The starting design was an 84-residue minibinder modelled against an Lsr2 family DNA-binding protein from Streptomyces, with its fourth strand lying along the edge of a target strand and its helix resting alongside. All structures were predicted and each effect was inferred by comparing the modelled interfaces, so nothing here was measured.

Target sequence: MSSPFEVKKLVTITIDGKEYKGEVAEDAMENLEKLGKAFSTKLTAYEKSRDDLLDALSEAGVERVVEAPAPSYIARPAKRTAGTSPDRTMKLAQIRAWAKEAGYEVSDRGRVPTEIEEAYDKAHS

Starting binder sequence: SSYYPYIKEEKEEYDGGLGRRYFFVRDEGNGRYTLYAEVTYPPKLRFSFSVEFIGDVKPKSEEELKEYIEKFEKIVEDYIERNQ

Here is the predicted structure of the unmutated complex.
Amino acid sequence: MSSPFEVKKLVTITIDGKEYKGEVAEDAMENLEKLGKAFSTKLTAYEKSRDDLLDALSEAGVERVVEAPAPSYIARPAKRTAGTSPDRTMKLAQIRAWAKEAGYEVSDRGRVPTEIEEAYDKAHS
Amino acid sequence: SSYYPYIKEEKEEYDGGLGRRYFFVRDEGNGRYTLYAEVTYPPKLRFSFSVEFIGDVKPKSEEELKEYIEKFEKIVEDYIERNQ
């Protein structure tokens, strides 16, 4: 009779582009799950509120102020001090590539319409 | 390594998008198999959360392998039910 198998549980959590990964003991799993779900719920509410405001600005004809391009003669260090997530940037590129193949009209940069992002998530999760 | 002919992917709808469950069995050679599952909640802005389930088994027969797969799936399903 072979030994009963043991199942390892590895949790991977990414917060603000930083990945946390490790084996989690069963007695710690429940609290981690609760806190992660609560955090995810608050982020969903944040994203919806942000998107609703962006949509209202668009409907009102209020345009984004476009930042002037960096001077070409200055090589910039790759120093990230503002809130662009590598995970979000990578996901947007994947969404844009998918959307183009599916026949959606999308730009190479900038905001992806929420409808397209949701369609991508529904097709790819 | 190669995969045993068991690969299963399921998608679940949540508010805010789709979660994902992915299962496979990998033949490691010498009668050893890796049972794998990943449960991923829909990603959010700057946040993701996933759990990987990993079992290493050395079944004596294909029937015993199927038993291990069933037990492994139940462990994952119980987790999912607890966190629905």

Binder residues R46, S48, S50, E52 and I54 paired through backbone hydrogen bonds with target D16, T14, T12, L10 and K8, respectively. Because side chains alternate between the faces of a strand, the intervening F47, F49 and V51 pointed the other way, toward a target helix running past M29, G36 and L43. Binder F53 and the helix residues Y68, K71, F72 and I75 gathered around target loop residues F5 and V7, while binder Y79 and N83 met target E33.

The first variant, P42K/G55K, replaced a third-strand proline that had no lasting contact with the target and a fourth-strand glycine that only grazed target E6. Predicted affinity increased, and both mutations were kept. The binder shifted, and its K55 lay against target F5 and E6 and hydrogen-bonded to the E6 backbone, while K42 found no regular partner. This made K55 the likelier contributor, although the two were not tested separately.

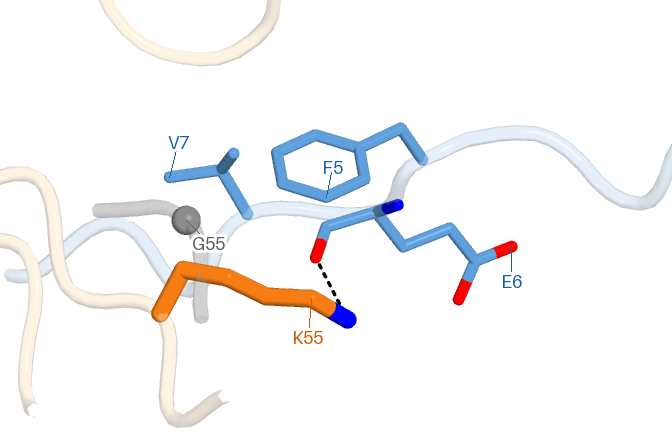
G55K beside target F5, E6 and V7, with the old side chain in gray, the new one in orange and target residues in blue. Only one of the repeated predictions is pictured each time, with dashes for its possible hydrogen bonds; the text goes by what most predictions agree on, which may be fewer bonds.

I75K changed a helix isoleucine that rested on target F5 and V7. Computed binding went down sharply, and the binder could no longer be placed reliably. A lysine in this hydrophobic cluster would probably have to shed water without finding an opposite charge in return.

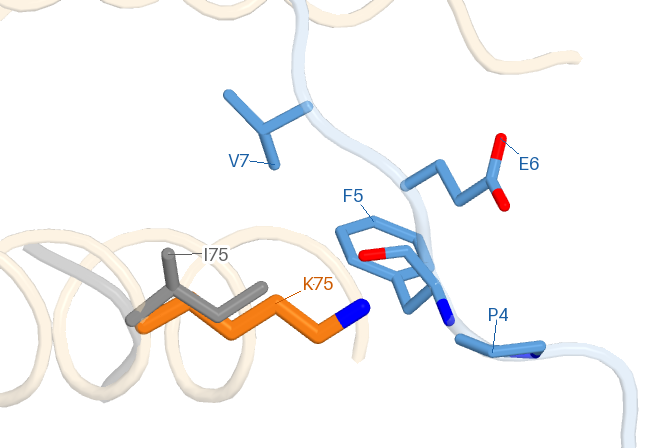
I75K with target P4, F5, E6 and V7.

One helical turn away, K71F put an aromatic ring in place of a lysine that leaned on target F5. The variant greatly underperformed the best design so far in silico. No dependable arrangement emerged to explain why, but a rigid ring may have crowded a spot that a flexible chain could fit.

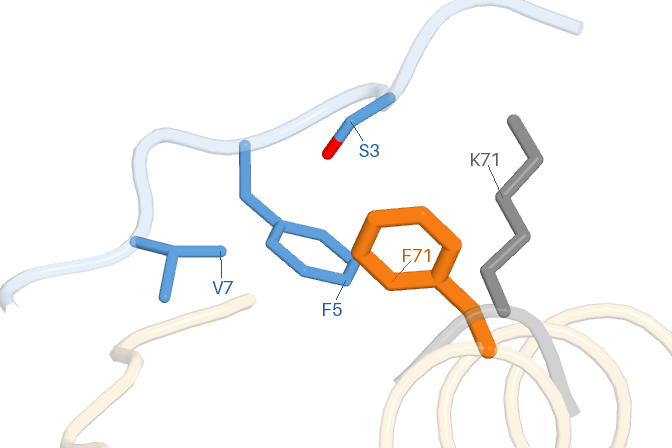
K71F near target S3, F5 and V7.

F47Y added a hydroxyl to the binder ring lodged between target strand residues I13 and I15 and helix residues G36, F39 and S40. The mutation was predicted to stabilize the complex and was carried forward. In an adjusted pose, the tyrosine kept most of these contacts and hydrogen-bonded to the backbone of G36. Glycine leaves its backbone relatively accessible, which probably let the hydroxyl find a partner within a largely nonpolar site.

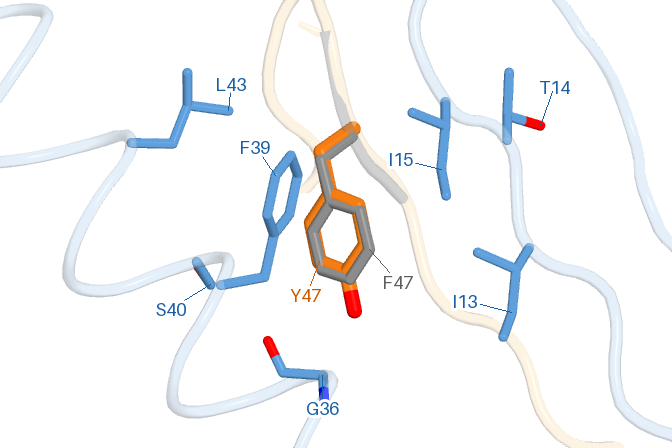
F47Y among target I13, I15, G36, F39, S40 and L43.

E52S shortened a strand glutamate that paired with the backbone of target L10, lay against that leucine and formed a salt bridge with target K21. Predicted affinity decreased, so the glutamate stayed. The binder moved, and serine preserved only the backbone pairing, suggesting that the reach of the longer side chain had been useful.

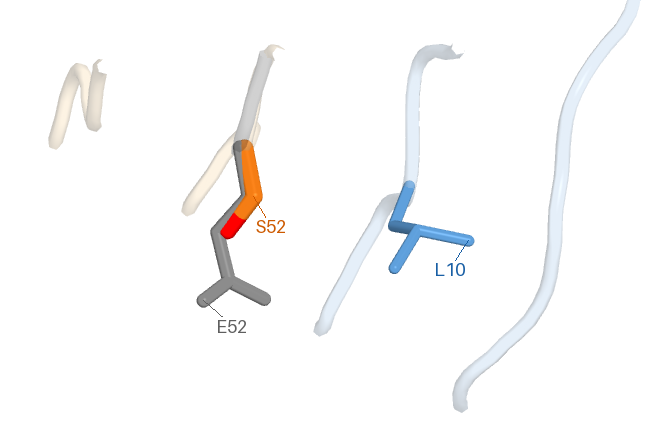
E52S opposite target L10.

R46S/N83D altered a loop arginine, which touched target L43 and held D16 by both backbone pairing and a salt bridge, and a helix asparagine hydrogen-bonded to target E33. The pair was computed to be unfavorable. Binder S46 retained just the backbone bond, and D83 brought a negative charge close to E33. Either change could have outweighed the new interactions, which included a salt bridge from binder R82 to target E26.

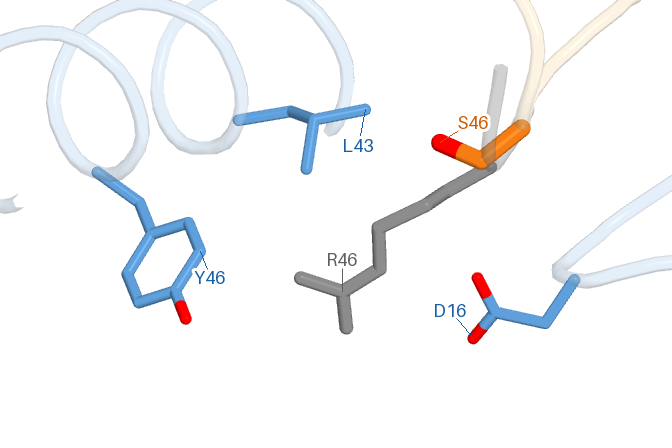
R46S with target D16, L43 and Y46.

In Y68W/F72I, both mutations fell on helix residues that touched target F5, with F72 also reaching V7. Computed binding fell steeply, leaving the position of the binder uncertain. Enlarging one ring while removing the other may have spoiled the fit around the target loop, though neither mutation could be blamed alone.

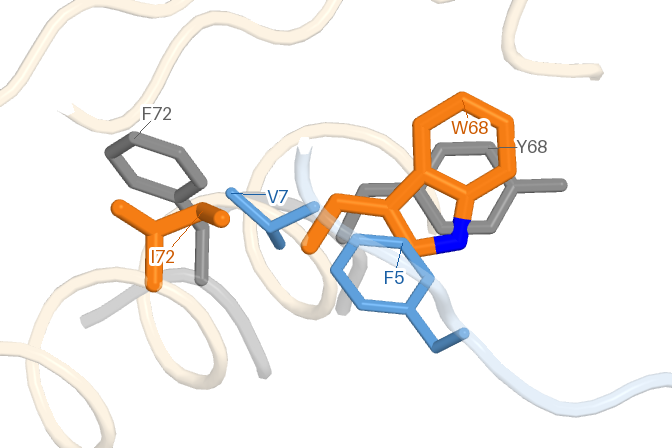
Y68W/F72I around target F5 and V7.

F49Y/Y79D changed the strand phenylalanine seated among target V11, I13, L32, E33 and G36, together with the helix tyrosine lying over E33. This variant was predicted to destabilize the complex severely and gave no trustworthy binding geometry. Plausible causes were a buried hydroxyl without a partner at position 49 and repulsion between binder D79 and target E33.

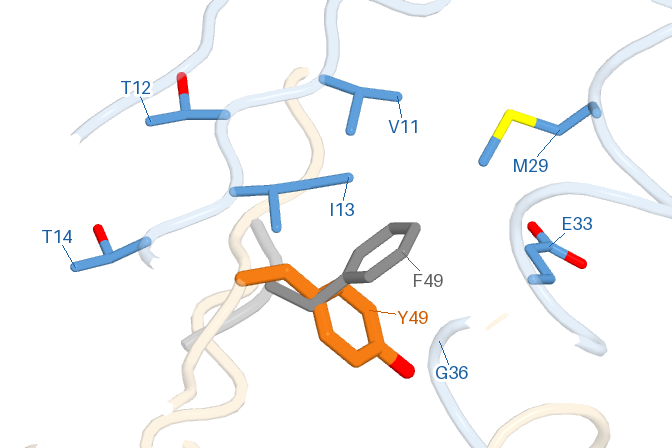
F49Y amid target V11, I13, M29, E33 and G36.

Y47F/N83Y removed the binder hydroxyl bonded to target G36 and replaced the asparagine bonded to target E33. It underperformed in silico. The pose changed, and although both new rings made contact with the target, both hydrogen bonds were gone. The result agreed with the earlier gain from tyrosine at 47, but left the separate effect of N83Y unresolved.

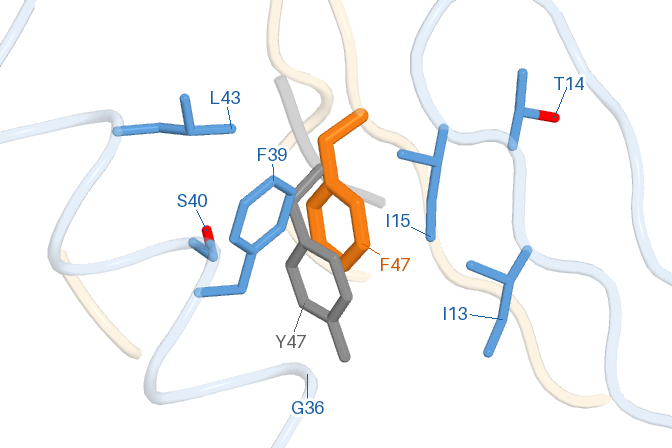
Y47F with target I13, I15, G36, F39 and S40.

I75E/R82N replaced two helix residues, the isoleucine against target F5 and V7 and an arginine that by then had a salt bridge to target E33 and a backbone hydrogen bond with K37. Predicted affinity decreased greatly, and the model settled on no clear docking. Charges of both signs at position 75 had now accompanied large losses, pointing to a need for a nonpolar residue, although losing the arginine may also have mattered.

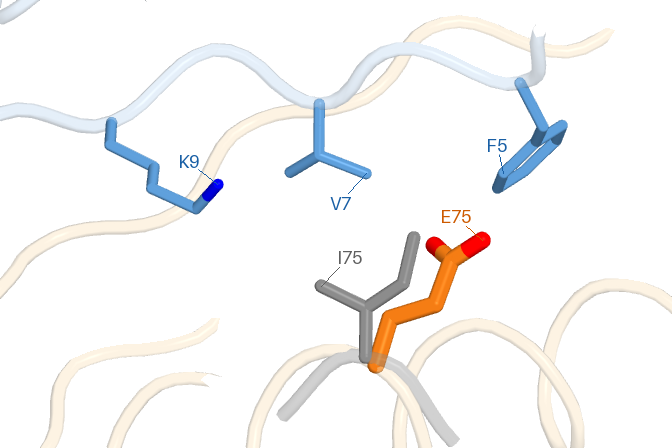
I75E near target F5, V7 and K9.

K44S/S50R exchanged a loop lysine that touched target S40 and L43 and hydrogen-bonded to T44, and a strand serine that met target T12 only through the backbone. Computed binding went up, making this the best design so far. In the shifted complex, binder S44 merely brushed target L43 and E47, whereas binder R50 kept the backbone pairing and laid its side chain on T12. This cross-strand packing may have helped, as may added packing of binder R46 on target D16 and binder N83 on target E33.

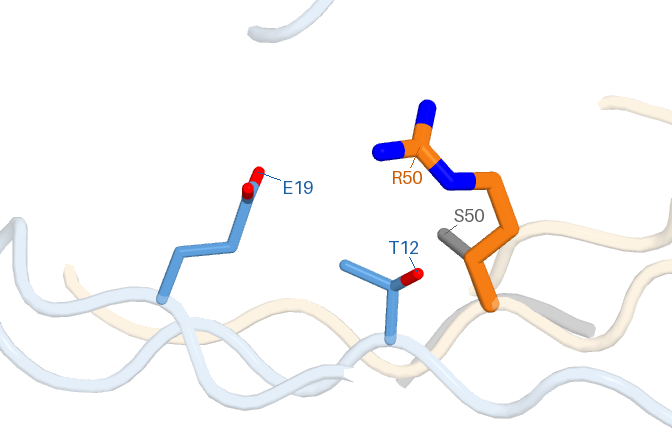
S50R alongside target T12 and E19.

R46W/N83Y introduced aromatic residues in place of the arginine engaging target D16 and L43 and the asparagine engaging target E33. The combination was computed to be unfavorable. Tryptophan removed a positive charge from the vicinity of the target's own R50 but kept only the backbone bond to D16, and tyrosine touched E33 without a hydrogen bond. The lost polar interactions were apparently worth more than the added bulk.

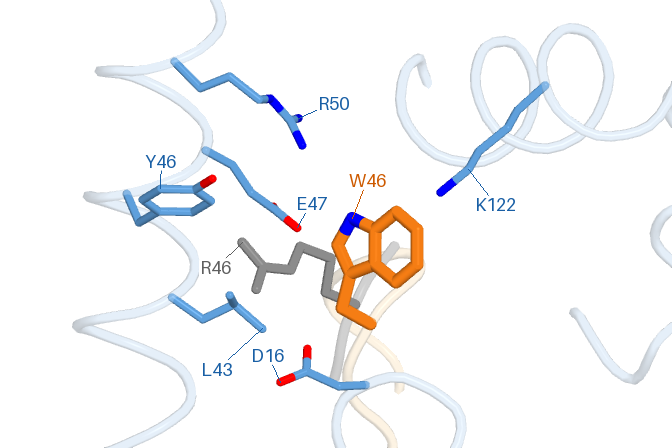
R46W with target D16, L43, Y46, E47 and R50.

E52L/Y68M changed the strand glutamate, which still lay on target L10 but no longer bridged to K21, and a helix tyrosine beside target F5. Predicted affinity was essentially unchanged, and the variant was not adopted. Each replacement reproduced the contacts of its predecessor. Taken with E52S, this suggested that covering L10 mattered more at position 52 than carrying a charge.

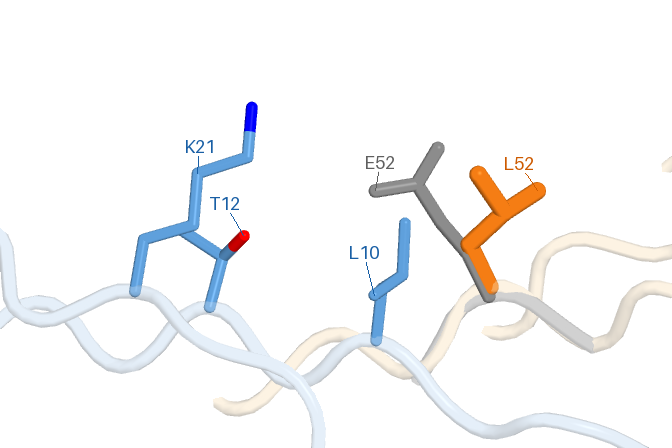
E52L opposite target L10, T12 and K21.

K42P/R50S restored two starting residues, removing a lysine with no persistent target contact and the arginine lying on target T12. Computed binding went down. The binder repositioned, the side-chain contact with T12 disappeared, and binder R46 no longer packed against target D16. This supported a role for arginine at 50, without excluding an indirect effect of proline on the binder's third strand.

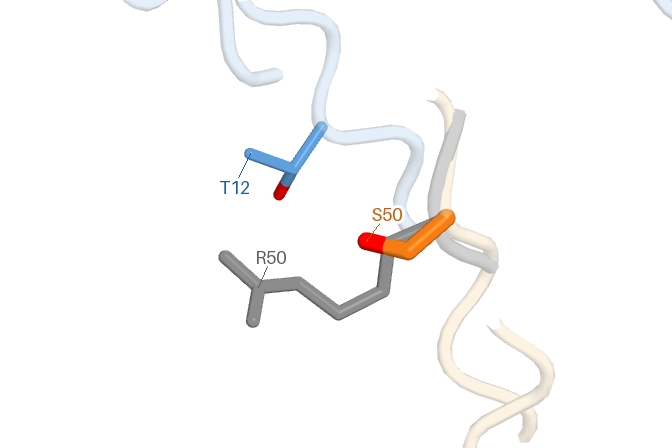
R50S next to target T12.

L18R/K71E combined a mutation in the second strand, outside the regular interface, with a charge reversal of the helix lysine against target F5. The variant performed about as well as the best design so far in silico and was set aside. Binder E71 still touched F5, although binder R46 and I75 each lost some packing. Position 71 therefore seemed to need a flexible chain more than a particular charge.

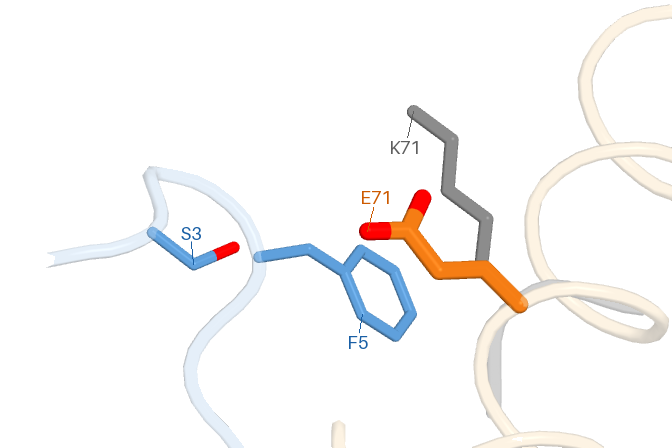
K71E beside target S3 and F5.

S48D/E52Q altered two strand residues that paired with the backbones of target T14 and L10, the glutamate also resting against L10. The pair was computed to be strongly unfavorable, with no well-defined complex. Since position 52 had tolerated the loss of its charge, suspicion fell on the aspartate, which generally suits strands poorly and might have been repelled by target D16. It was not tested alone.

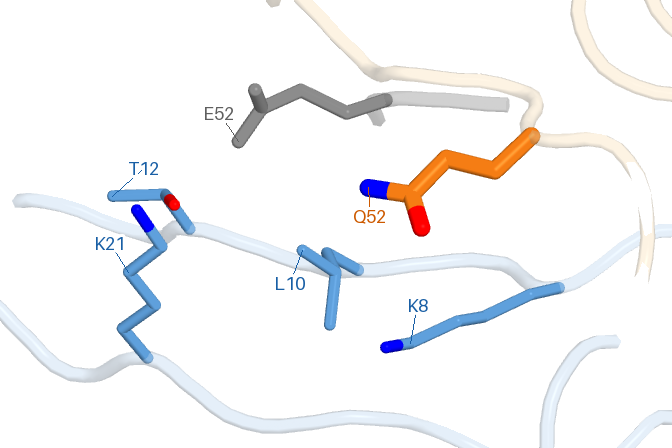
E52Q with target K8, L10, T12 and K21.

F53W/K71R enlarged the strand phenylalanine touching target V7 and K9 and the helix lysine touching target F5. Predicted affinity decreased. Both replacements kept those partners, and R71 added a hydrogen bond to the backbone of target S3, but the pose shifted and binder I75 lost V7. The extra bulk may have disturbed the cluster, though the contacts gave no clear explanation.

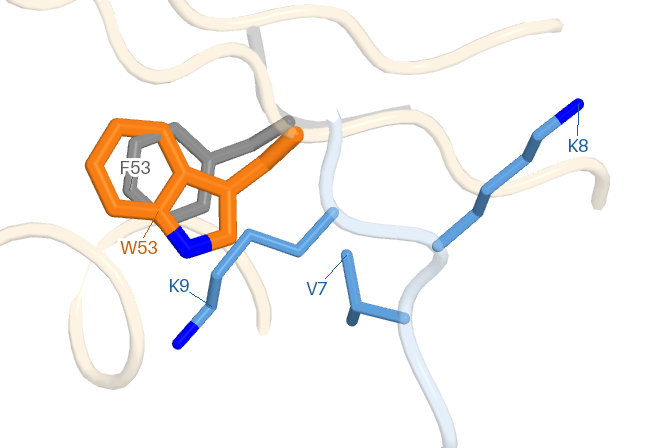
F53W against target V7, K8 and K9.

F49L substituted a smaller hydrophobic residue for the strand phenylalanine enclosed by target V11, I13, L32 and G36. The variant underperformed by a wide margin in silico, and its placement was unreliable. As a single mutation, it indicated that hydrophobicity alone was insufficient here, probably because leucine could not fill the space occupied by the ring.

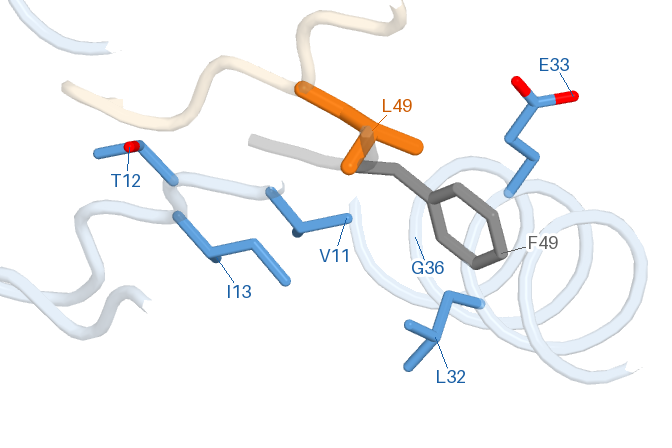
F49L among target V11, I13, L32, E33 and G36.

The best design overall carried P42K/K44S/F47Y/S50R/G55K and far outperformed the starting design in silico, with a confidently predicted interface.

Final binder sequence: SSYYPYIKEEKEEYDGGLGRRYFFVRDEGNGRYTLYAEVTYKPSLRYSFRVEFIKDVKPKSEEELKEYIEKFEKIVEDYIERNQ

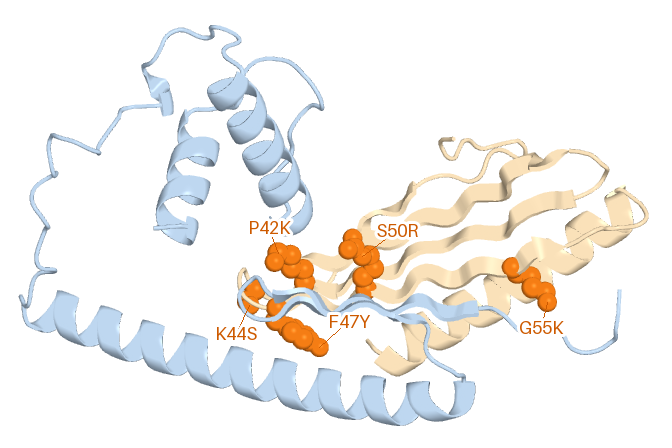
The whole final complex, with the target in pale blue, the binder in pale orange and side chains that differ from the start as orange spheres.

Against this target, the predictions favored a binder strand paired with the target backbone from K8 to D16 and anchored by two aromatic residues between the target's strand and helix. These were phenylalanine at binder position 49, where leucine was very costly, and tyrosine at 47, which could hydrogen-bond to target G36. They also favored long side chains along the pairing: arginine at 46 for target D16, arginine at 50 over T12, glutamate or leucine at 52 over L10, and lysine at 55 by F5 and E6. Most of these latter preferences rested on paired mutations and were less certain.

Around target F5 and V7, the preferred surface was a close-fitting hydrophobic group of binder F53, F72 and I75, bordered by tyrosine or methionine at 68 and a flexible residue at 71. Target E33 was best met by binder Y79, R82 and N83, which supplied packing, an opposite charge and a hydrogen bond. The predictions argued most directly against a charge at 75, phenylalanine at 71 and smaller residues such as leucine at 49 or serine at 52, and more tentatively against aspartate at 48, tyrosine at 49, tryptophan around the target loop and acidic residues facing target E33.